# Design review: a nanobody against flagellar assembly protein H

The target is flagellar assembly protein H from Lachnospiraceae, possibly a single domain of it: MLRLSDAYQIKEEEPEADLSVLVLNINPGKNQRLLETCQMLSDYSEYADRVRTYAKVMDLRSAVERAVKECIEEGILKDFLRKNRAEAIEMSIFEYDEEMHMRQVREEGLEEGLTLGWKEAEERINKLYDKLLEQNRGEDLKRAVKDTAYRRELFKEFGL

The starting nanobody (VHH) has 122 residues: DVQLVESGGGLVQPGGSLRLSCAASGFDSSKYYMGWFRQAPGKEREFIGAISPSGGNTFYAVSVKGRFTISRDNSKNTLYLQMNSLRPEDTAVYYCAAGRFMIFLRLNAAYWGQGTLVTVSS

In silico complex, binder last:
């Protein structure tokens, strides 16, 4: 079984983590389904890339419609796109809008997380200094201000 | 243990409403597209709709558009399906599912629940 941490080391939101999980599930007798899944992932990546490329120079619906037409002609996601053309167009617009939204939210969430992280770090440091002062460890406090590795040791000592 | 557990099914009269819940555990569902499917006796599983990881966008099959509403509460790791103006044709076992991408949710979802039965009859 894949370690969750390895699969969840999607630091860059890459579909490769999902592909890695699928590849590691290789079983005798399941080779056909694995190959189909890998082809679907490759086809999806190509289709999605075309949508992104065309969306840079035309409106999103036109970009998706062009990508769908071309992918059907070239055998990329052909069965799904041909059978479900109208639905696939709406689903791709839906997913592209979510991708753009999540990129913006990730940027805003990173900024908020850094701000929150600074606040939490400040509170944690203040607790450390309070404990050092309570124990009359002024020299340790002076060192902790300038020495990050030593400060980390003190955090462990006080269970902070 | 990844689990999706549906609840809220039951018997309801035509024209009535019902709200289904899907509790997710064992994974961070906020990073997944989540969706509802249903399967009536003797029929293939039918896609009903999906909601984006953020909860900001929803997609509905034509058969239920305007009557069903999908929502999620990422703080509770829970997906919801509000069904209004129910018809006998909505009788089915309802399943929730999760996938990293919309197309894979539709075609080959990574996680599935066990289903909850909804019966719409006079």
């Amino acid at each position: 079984m894949l370690r969750l941490s390895d699969a969840y080391q999607i630091k860059e939101e890459e579909p490769e983590a999902d592909l890695s999980v699928l590849v590691l599930n290789i079983n005798p007798g399941k080779n056909q389904r694995l190959l189909e899944t890998c082809q679907m992932l490759s086809d999806y990546s190509e289709y999605a890339d075309r949508v992104r490329t065309y969306a840079k120079v035309m409106d999103l619906r036109s970009a998706v419609e062009r990508a769908v037409k071309e992918c059907i002609e070239e055998g990329i996601l052909k069965d799904f796109l041909r059978k479900n053309r109208a639905e696939a167009i709406e689903m791709s617009i839906f997913e592209y809008d979510e991708e753009m939204h999540m990129r913006q939210v990730r940027e805003e969430g990173l900024e908020e997380g850094l701000t929150l992280g600074w606040k939490e770090a400040e509170e944690r440091i203040n607790k450390l200094y309070d404990k050092l002062l309570e124990q009359n460890r002024g020299e340790d406090l002076k060192r902790a201000v300038k020495d990050t590795a030593y400060r980390r040791e003190l955090f462990k000592e006080f269970g902070l | 243990d990844v689990q999706l557990v549906e609840s809220g099914g039951g018997l309801v009269q035509p024209g009535g409403s019902l709200r289904l819940s899907c509790a997710a555990s064992g994974f961070d569902s906020s990073k997944y597209y989540m969706g509802w499917f249903r399967q009536a006796p003797g029929k293939e599983r039918e896609f009903i709709g999906a909601i984006s990881p953020s909860g900001g966008n929803t997609f509905y099959a034509v058969s239920v558009k305007g009557r069903f509403t999908i929502s999620r509460d990422n703080s509770k790791n829970t997906l919801y399906l509000q069904m209004n103006s129910l018809r006998p044709e909505d009788t089915a076992v309802y399943y929730c599912a999760a996938g990293r991408f919309m197309i894979f949710l539709r075609l080959n979802a990574a996680y599935w629940g066990q289903g909850t039965l909804v019966t719409v009859s006079s």

The site is mostly helical. Target M40, L41, Y44, Y47, L77 and F80 offer nonpolar and aromatic surface, while a helical stretch of the target sets M91 and F94 among the acidic E87, E90, E95 and E98.

All structures and binding changes here come from computational prediction, and none is measured experimentally. Numbering is sequential along each chain, with no antibody scheme, and residues belong to the binder unless marked as the target's. Each variant is compared with the parent, the best design so far. The first parent is the starting nanobody, which has no reliable predicted placement on the target.

## CDR3 and its neighboring loops

L107I/A109L, in CDR3, is predicted to stabilize the complex and becomes the parent. The nanobody now takes a defined position, with I107 against target M40 and F80, and L109 against target M40 and L41. Leucine reaches farther than alanine, and isoleucine branches closer to the backbone than leucine. The pair plausibly fits this nonpolar patch better, though neither edit can be credited alone.

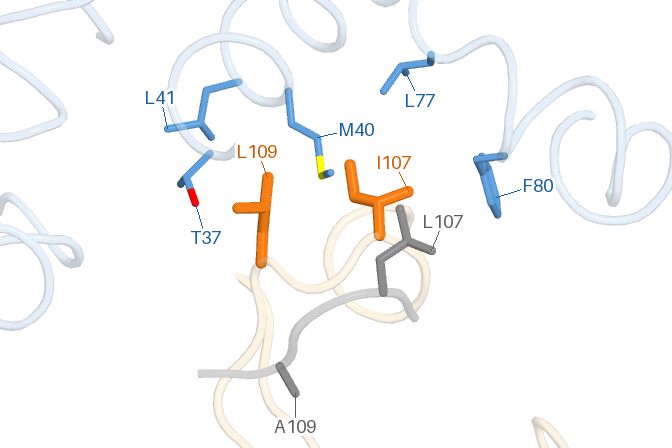
L107I/A109L near target M40, L41 and F80, with old side chains in gray, new ones in orange and target residues in blue. These views use one predicted model apiece and draw its polar contacts as dashes; the text counts only contacts that most of the models share.

Y32A/M102D scores far below the parent. Y32, in CDR1, has no consistent contact with the target, whereas M102, in CDR3, lies against target M91, F94 and E95. The variant cannot be placed reliably. Aspartate probably sacrifices nonpolar packing and repels target E95, although removing Y32 could also disturb the binder's loops.

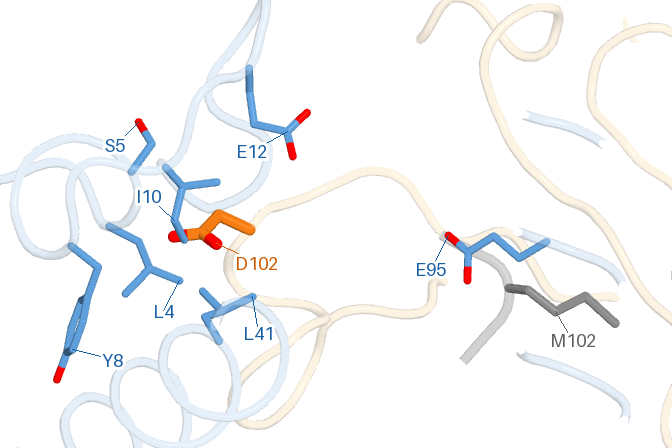
M102D overlaid on the parent's pose, with target residues including Y8, L41 and E95.

N57S/M102L comes out ahead in the prediction, and both edits are carried forward. In CDR2, S57 retains asparagine's contact with target F94 and its hydrogen bond to target E98. L102 keeps methionine's three partners and adds a backbone hydrogen bond to target E95. The less flexible leucine may seat the loop better, but the serine could share in the gain.

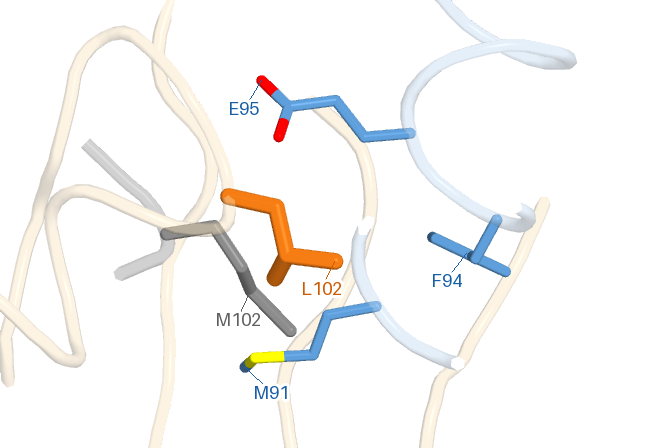
M102L beside target M91, F94 and E95.

L102Q/I103P is predicted to be very harmful. In the parent, L102 rests on target M91, F94 and E95, and I103 meets the rings of target Y44 and F80. With the edits, no dependable binding arrangement emerges. Glutamine adds polarity, while proline restricts the backbone and removes its amide hydrogen, so either could unsettle this part of CDR3.

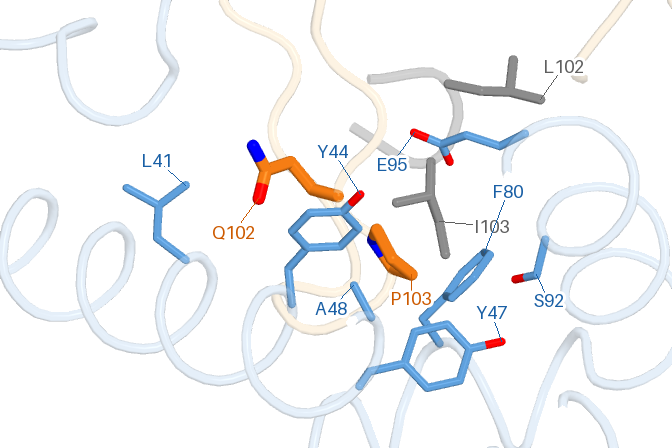
L102Q/I103P overlaid on the parent's pose, with target Y44, Y47, F80 and E95.

With Y33V/R106W, predicted binding is much weaker, and the nanobody's position becomes uncertain. The parent's Y33, in CDR1, only grazes target F94, E95 and E98. Its R106, in CDR3, lies along target F80, E87 and M91, with a hydrogen bond to target N84 and a salt bridge to target E87. Tryptophan cannot replace that charge pair, a likely cost that cannot be separated from the effect of Y33V.

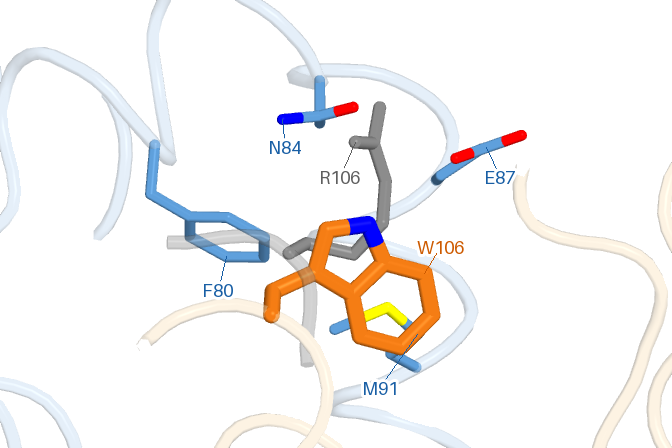
R106W among target F80, N84, E87 and M91.

L102E/I103K falls far behind in the prediction. Two charges replace the side chains that cover target M91 and F94 at one position and target Y44 and F80 at the other, and no convincing complex remains. Burying charges on these surfaces is probably costly, and E102 may also repel target E95.

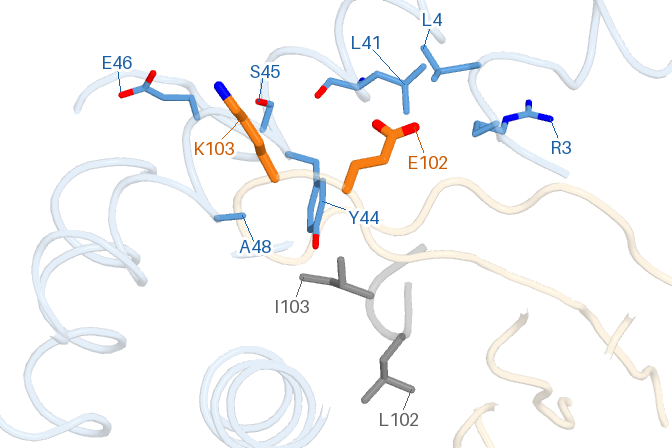
L102E/I103K overlaid on the parent's pose, with target L41, Y44, S45 and E46.

## Around the target's glutamates

F101R, in CDR3, is predicted to be helpful and joins the parent. F101 contacts target Y44 and E95, as well as the target's own R106. R101 keeps the first two contacts and forms a salt bridge with target E95. Arginine seems to suit a position between an aromatic ring and an acid, although the binder also shifts, so the gain may not be purely local.

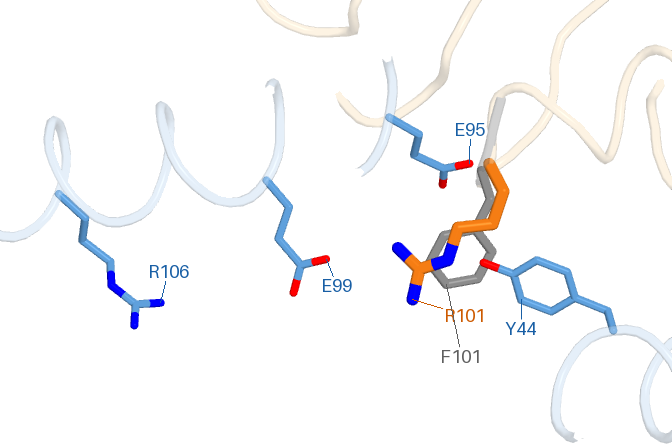
F101R with target Y44, E95, E99 and R106.

R106L scores below the parent. Leucine still touches target N84, E87 and M91 and reaches target A88, but the hydrogen bond, the salt bridge and the contact with target F80 disappear. Elsewhere, I103 trades target F80 for target Y47, F104 leaves target L41, Y33 settles against target E95, and N108 meets target F80. This rearranged packing apparently does not make up for arginine's polar interactions.

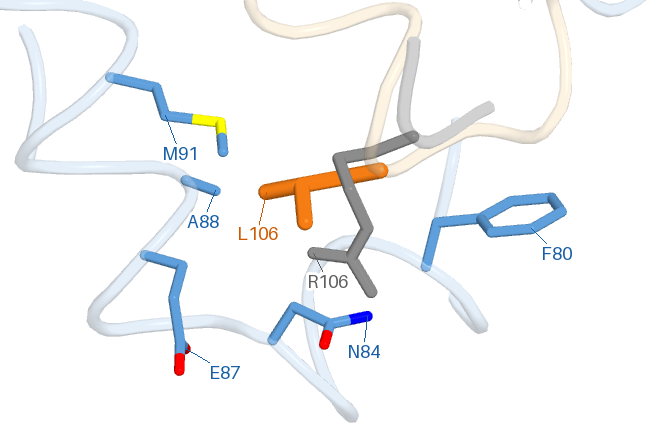
R106L with target F80, N84, E87, A88 and M91.

S52N, in CDR2, is predicted to be harmless but brings no clear gain, so the parent keeps serine. S52 already touches target E98, and asparagine adds a hydrogen bond to it. That bond may do little more than replace bonds to water.

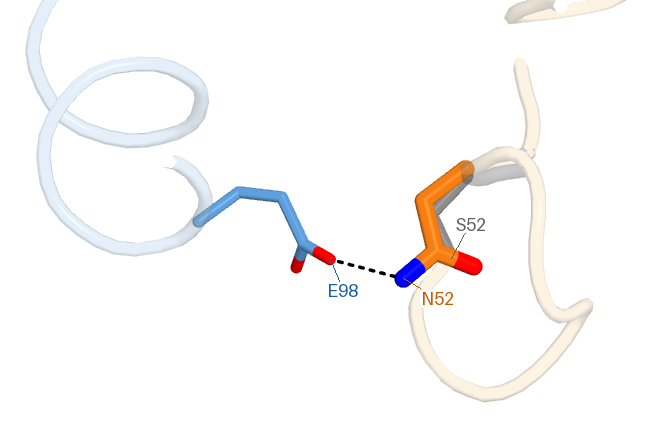
S52N beside target E98, with the parent overlaid on the variant's pose.

## The surface around target M91 and F94

F59V/R106Y is predicted to destabilize the complex greatly. F59, in CDR2, spans target E90, M91 and F94, of which valine reaches only the last. Y106 lies against target F80, N84 and M91, but offers target E87 a hydrogen bond in place of a salt bridge. The binder shifts, and L109 loses target M40. Both reduced coverage and the missing charge may contribute.

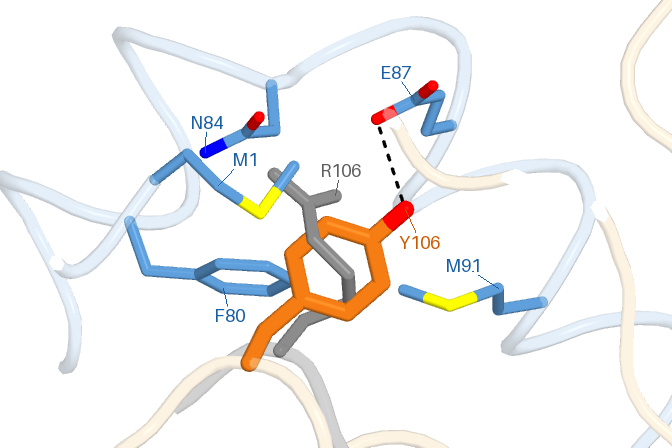
R106Y with target F80, N84, E87 and M91, with the parent overlaid on the variant's pose.

F59H/L102I comes out behind in the prediction. Histidine, like valine, keeps target F94 but loses target E90 and M91. I102 preserves leucine's partners and makes a backbone hydrogen bond to target E95, which the current parent lacks. The contacts point toward the smaller, more polar ring at 59 as the cost, without excluding an effect of isoleucine's shape.

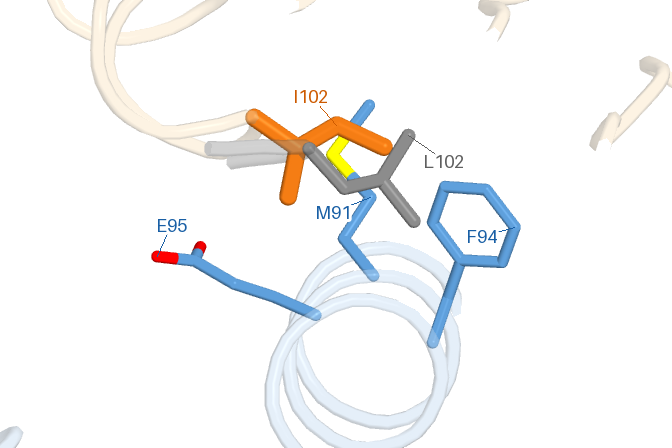
L102I beside target M91, F94 and E95.

For F59S/I103N, predicted binding is far weaker. Small polar side chains replace the ring lying across target E90, M91 and F94 and the isoleucine against target Y44 and F80. The nanobody no longer has a well-defined placement, plausibly because two nonpolar contact areas are stripped at once.

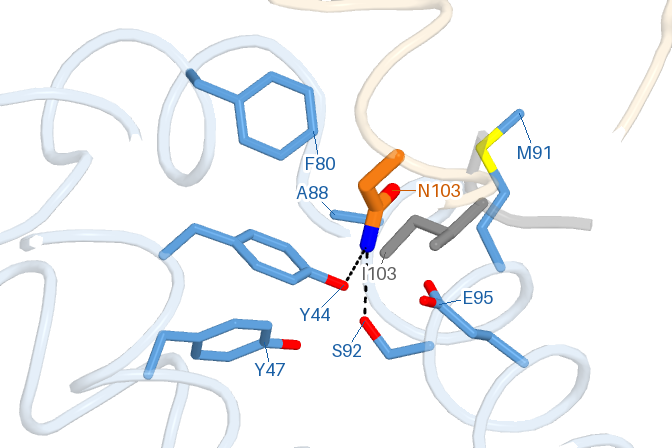
I103N with target Y44, Y47, F80 and M91.

L102Y scores far below the parent. Leucine's fit against target M91, F94 and E95 gives way to an uncertain binding geometry. This single edit shows that the prediction is sensitive to position 102 itself. The long, rigid tyrosine may be too bulky for a space that accommodates methionine, leucine and isoleucine.

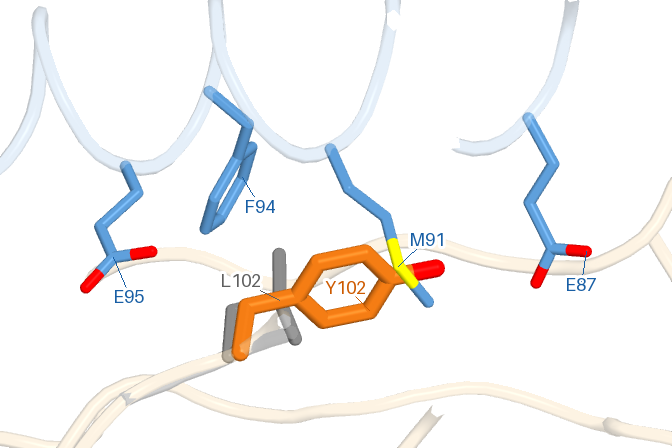
L102Y overlaid on the parent's pose, with target E87, M91, F94 and E95.

## The target's aromatic cluster and N-terminus

I103L is predicted to stabilize the complex and is carried forward. Leucine keeps target Y44 and F80 and adds target Y47 and M91, while I107 gains a contact with target Y44. The two side chains are isomers, so the benefit likely comes from shape: branching farther from the backbone may fill the space more fully.

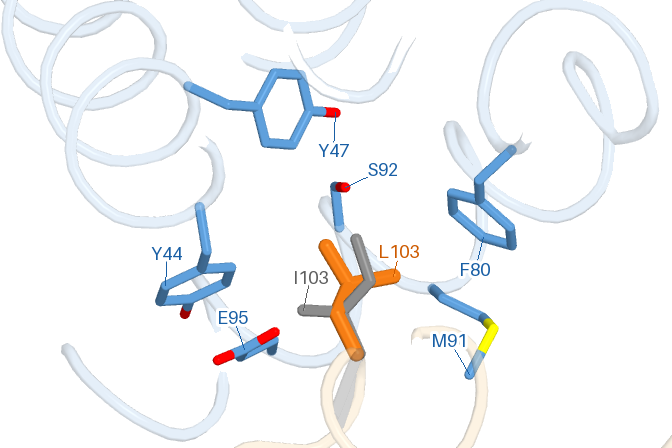
I103L among target Y44, Y47, F80 and M91, with the parent overlaid on the variant's pose.

N108V, in CDR3, is predicted to be severely harmful. N108 touches only target M1, yet the variant has no trustworthy placement. That contact does not explain so large an effect. One possibility is that asparagine supports a loop conformation that valine disfavors.

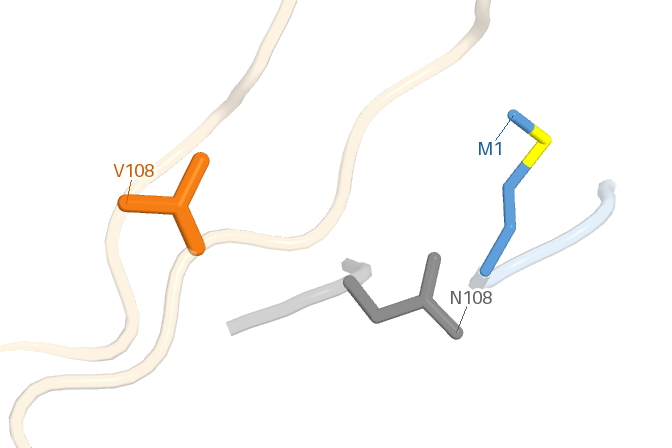
N108V overlaid on the parent's pose, with target M1.

## The whole interface

The best design carries N57S/F101R/M102L/I103L/L107I/A109L. It scores far above the starting nanobody and has a confidently predicted interface.

Its sequence is: DVQLVESGGGLVQPGGSLRLSCAASGFDSSKYYMGWFRQAPGKEREFIGAISPSGGSTFYAVSVKGRFTISRDNSKNTLYLQMNSLRPEDTAVYYCAAGRRLLFLRINLAYWGQGTLVTVSS

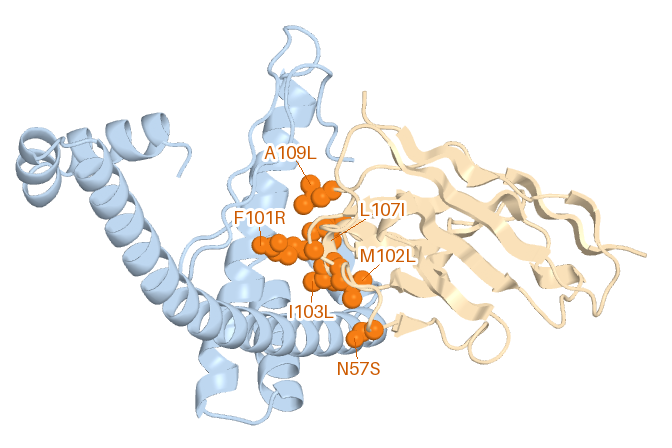
The final complex, with the target in pale blue, the binder in pale orange and side chains that differ from the start as orange spheres.

The predictions favor a nonpolar CDR3 core with closely matched shapes. Leucine suits position 102, against target M91 and F94, and position 103, among target Y44, Y47, F80 and M91. I107 and L109, introduced together, extend the packing across target T37, M40, L41 and L77. F104 lies on target L41 and Y44, though no variant tests it.

Around this core, the predictions favor arginine at 106, paired with target E87 and N84, and at 101, beside target Y44 and E95. The salt bridge first seen for R101 does not persist in the final model. In CDR2, they favor phenylalanine at 59, while serines at 52 and 57 suffice near target E98. The framework adds two untested contacts: a salt bridge from binder E44 to target K83, and binder F47 against target M91.

The predictions argue against tyrosine at 102, valine at 108 and uncharged replacements at 106. On the less direct evidence of paired edits, they also disfavor polar or charged residues at 102 and 103, proline at 103, and smaller side chains at 59.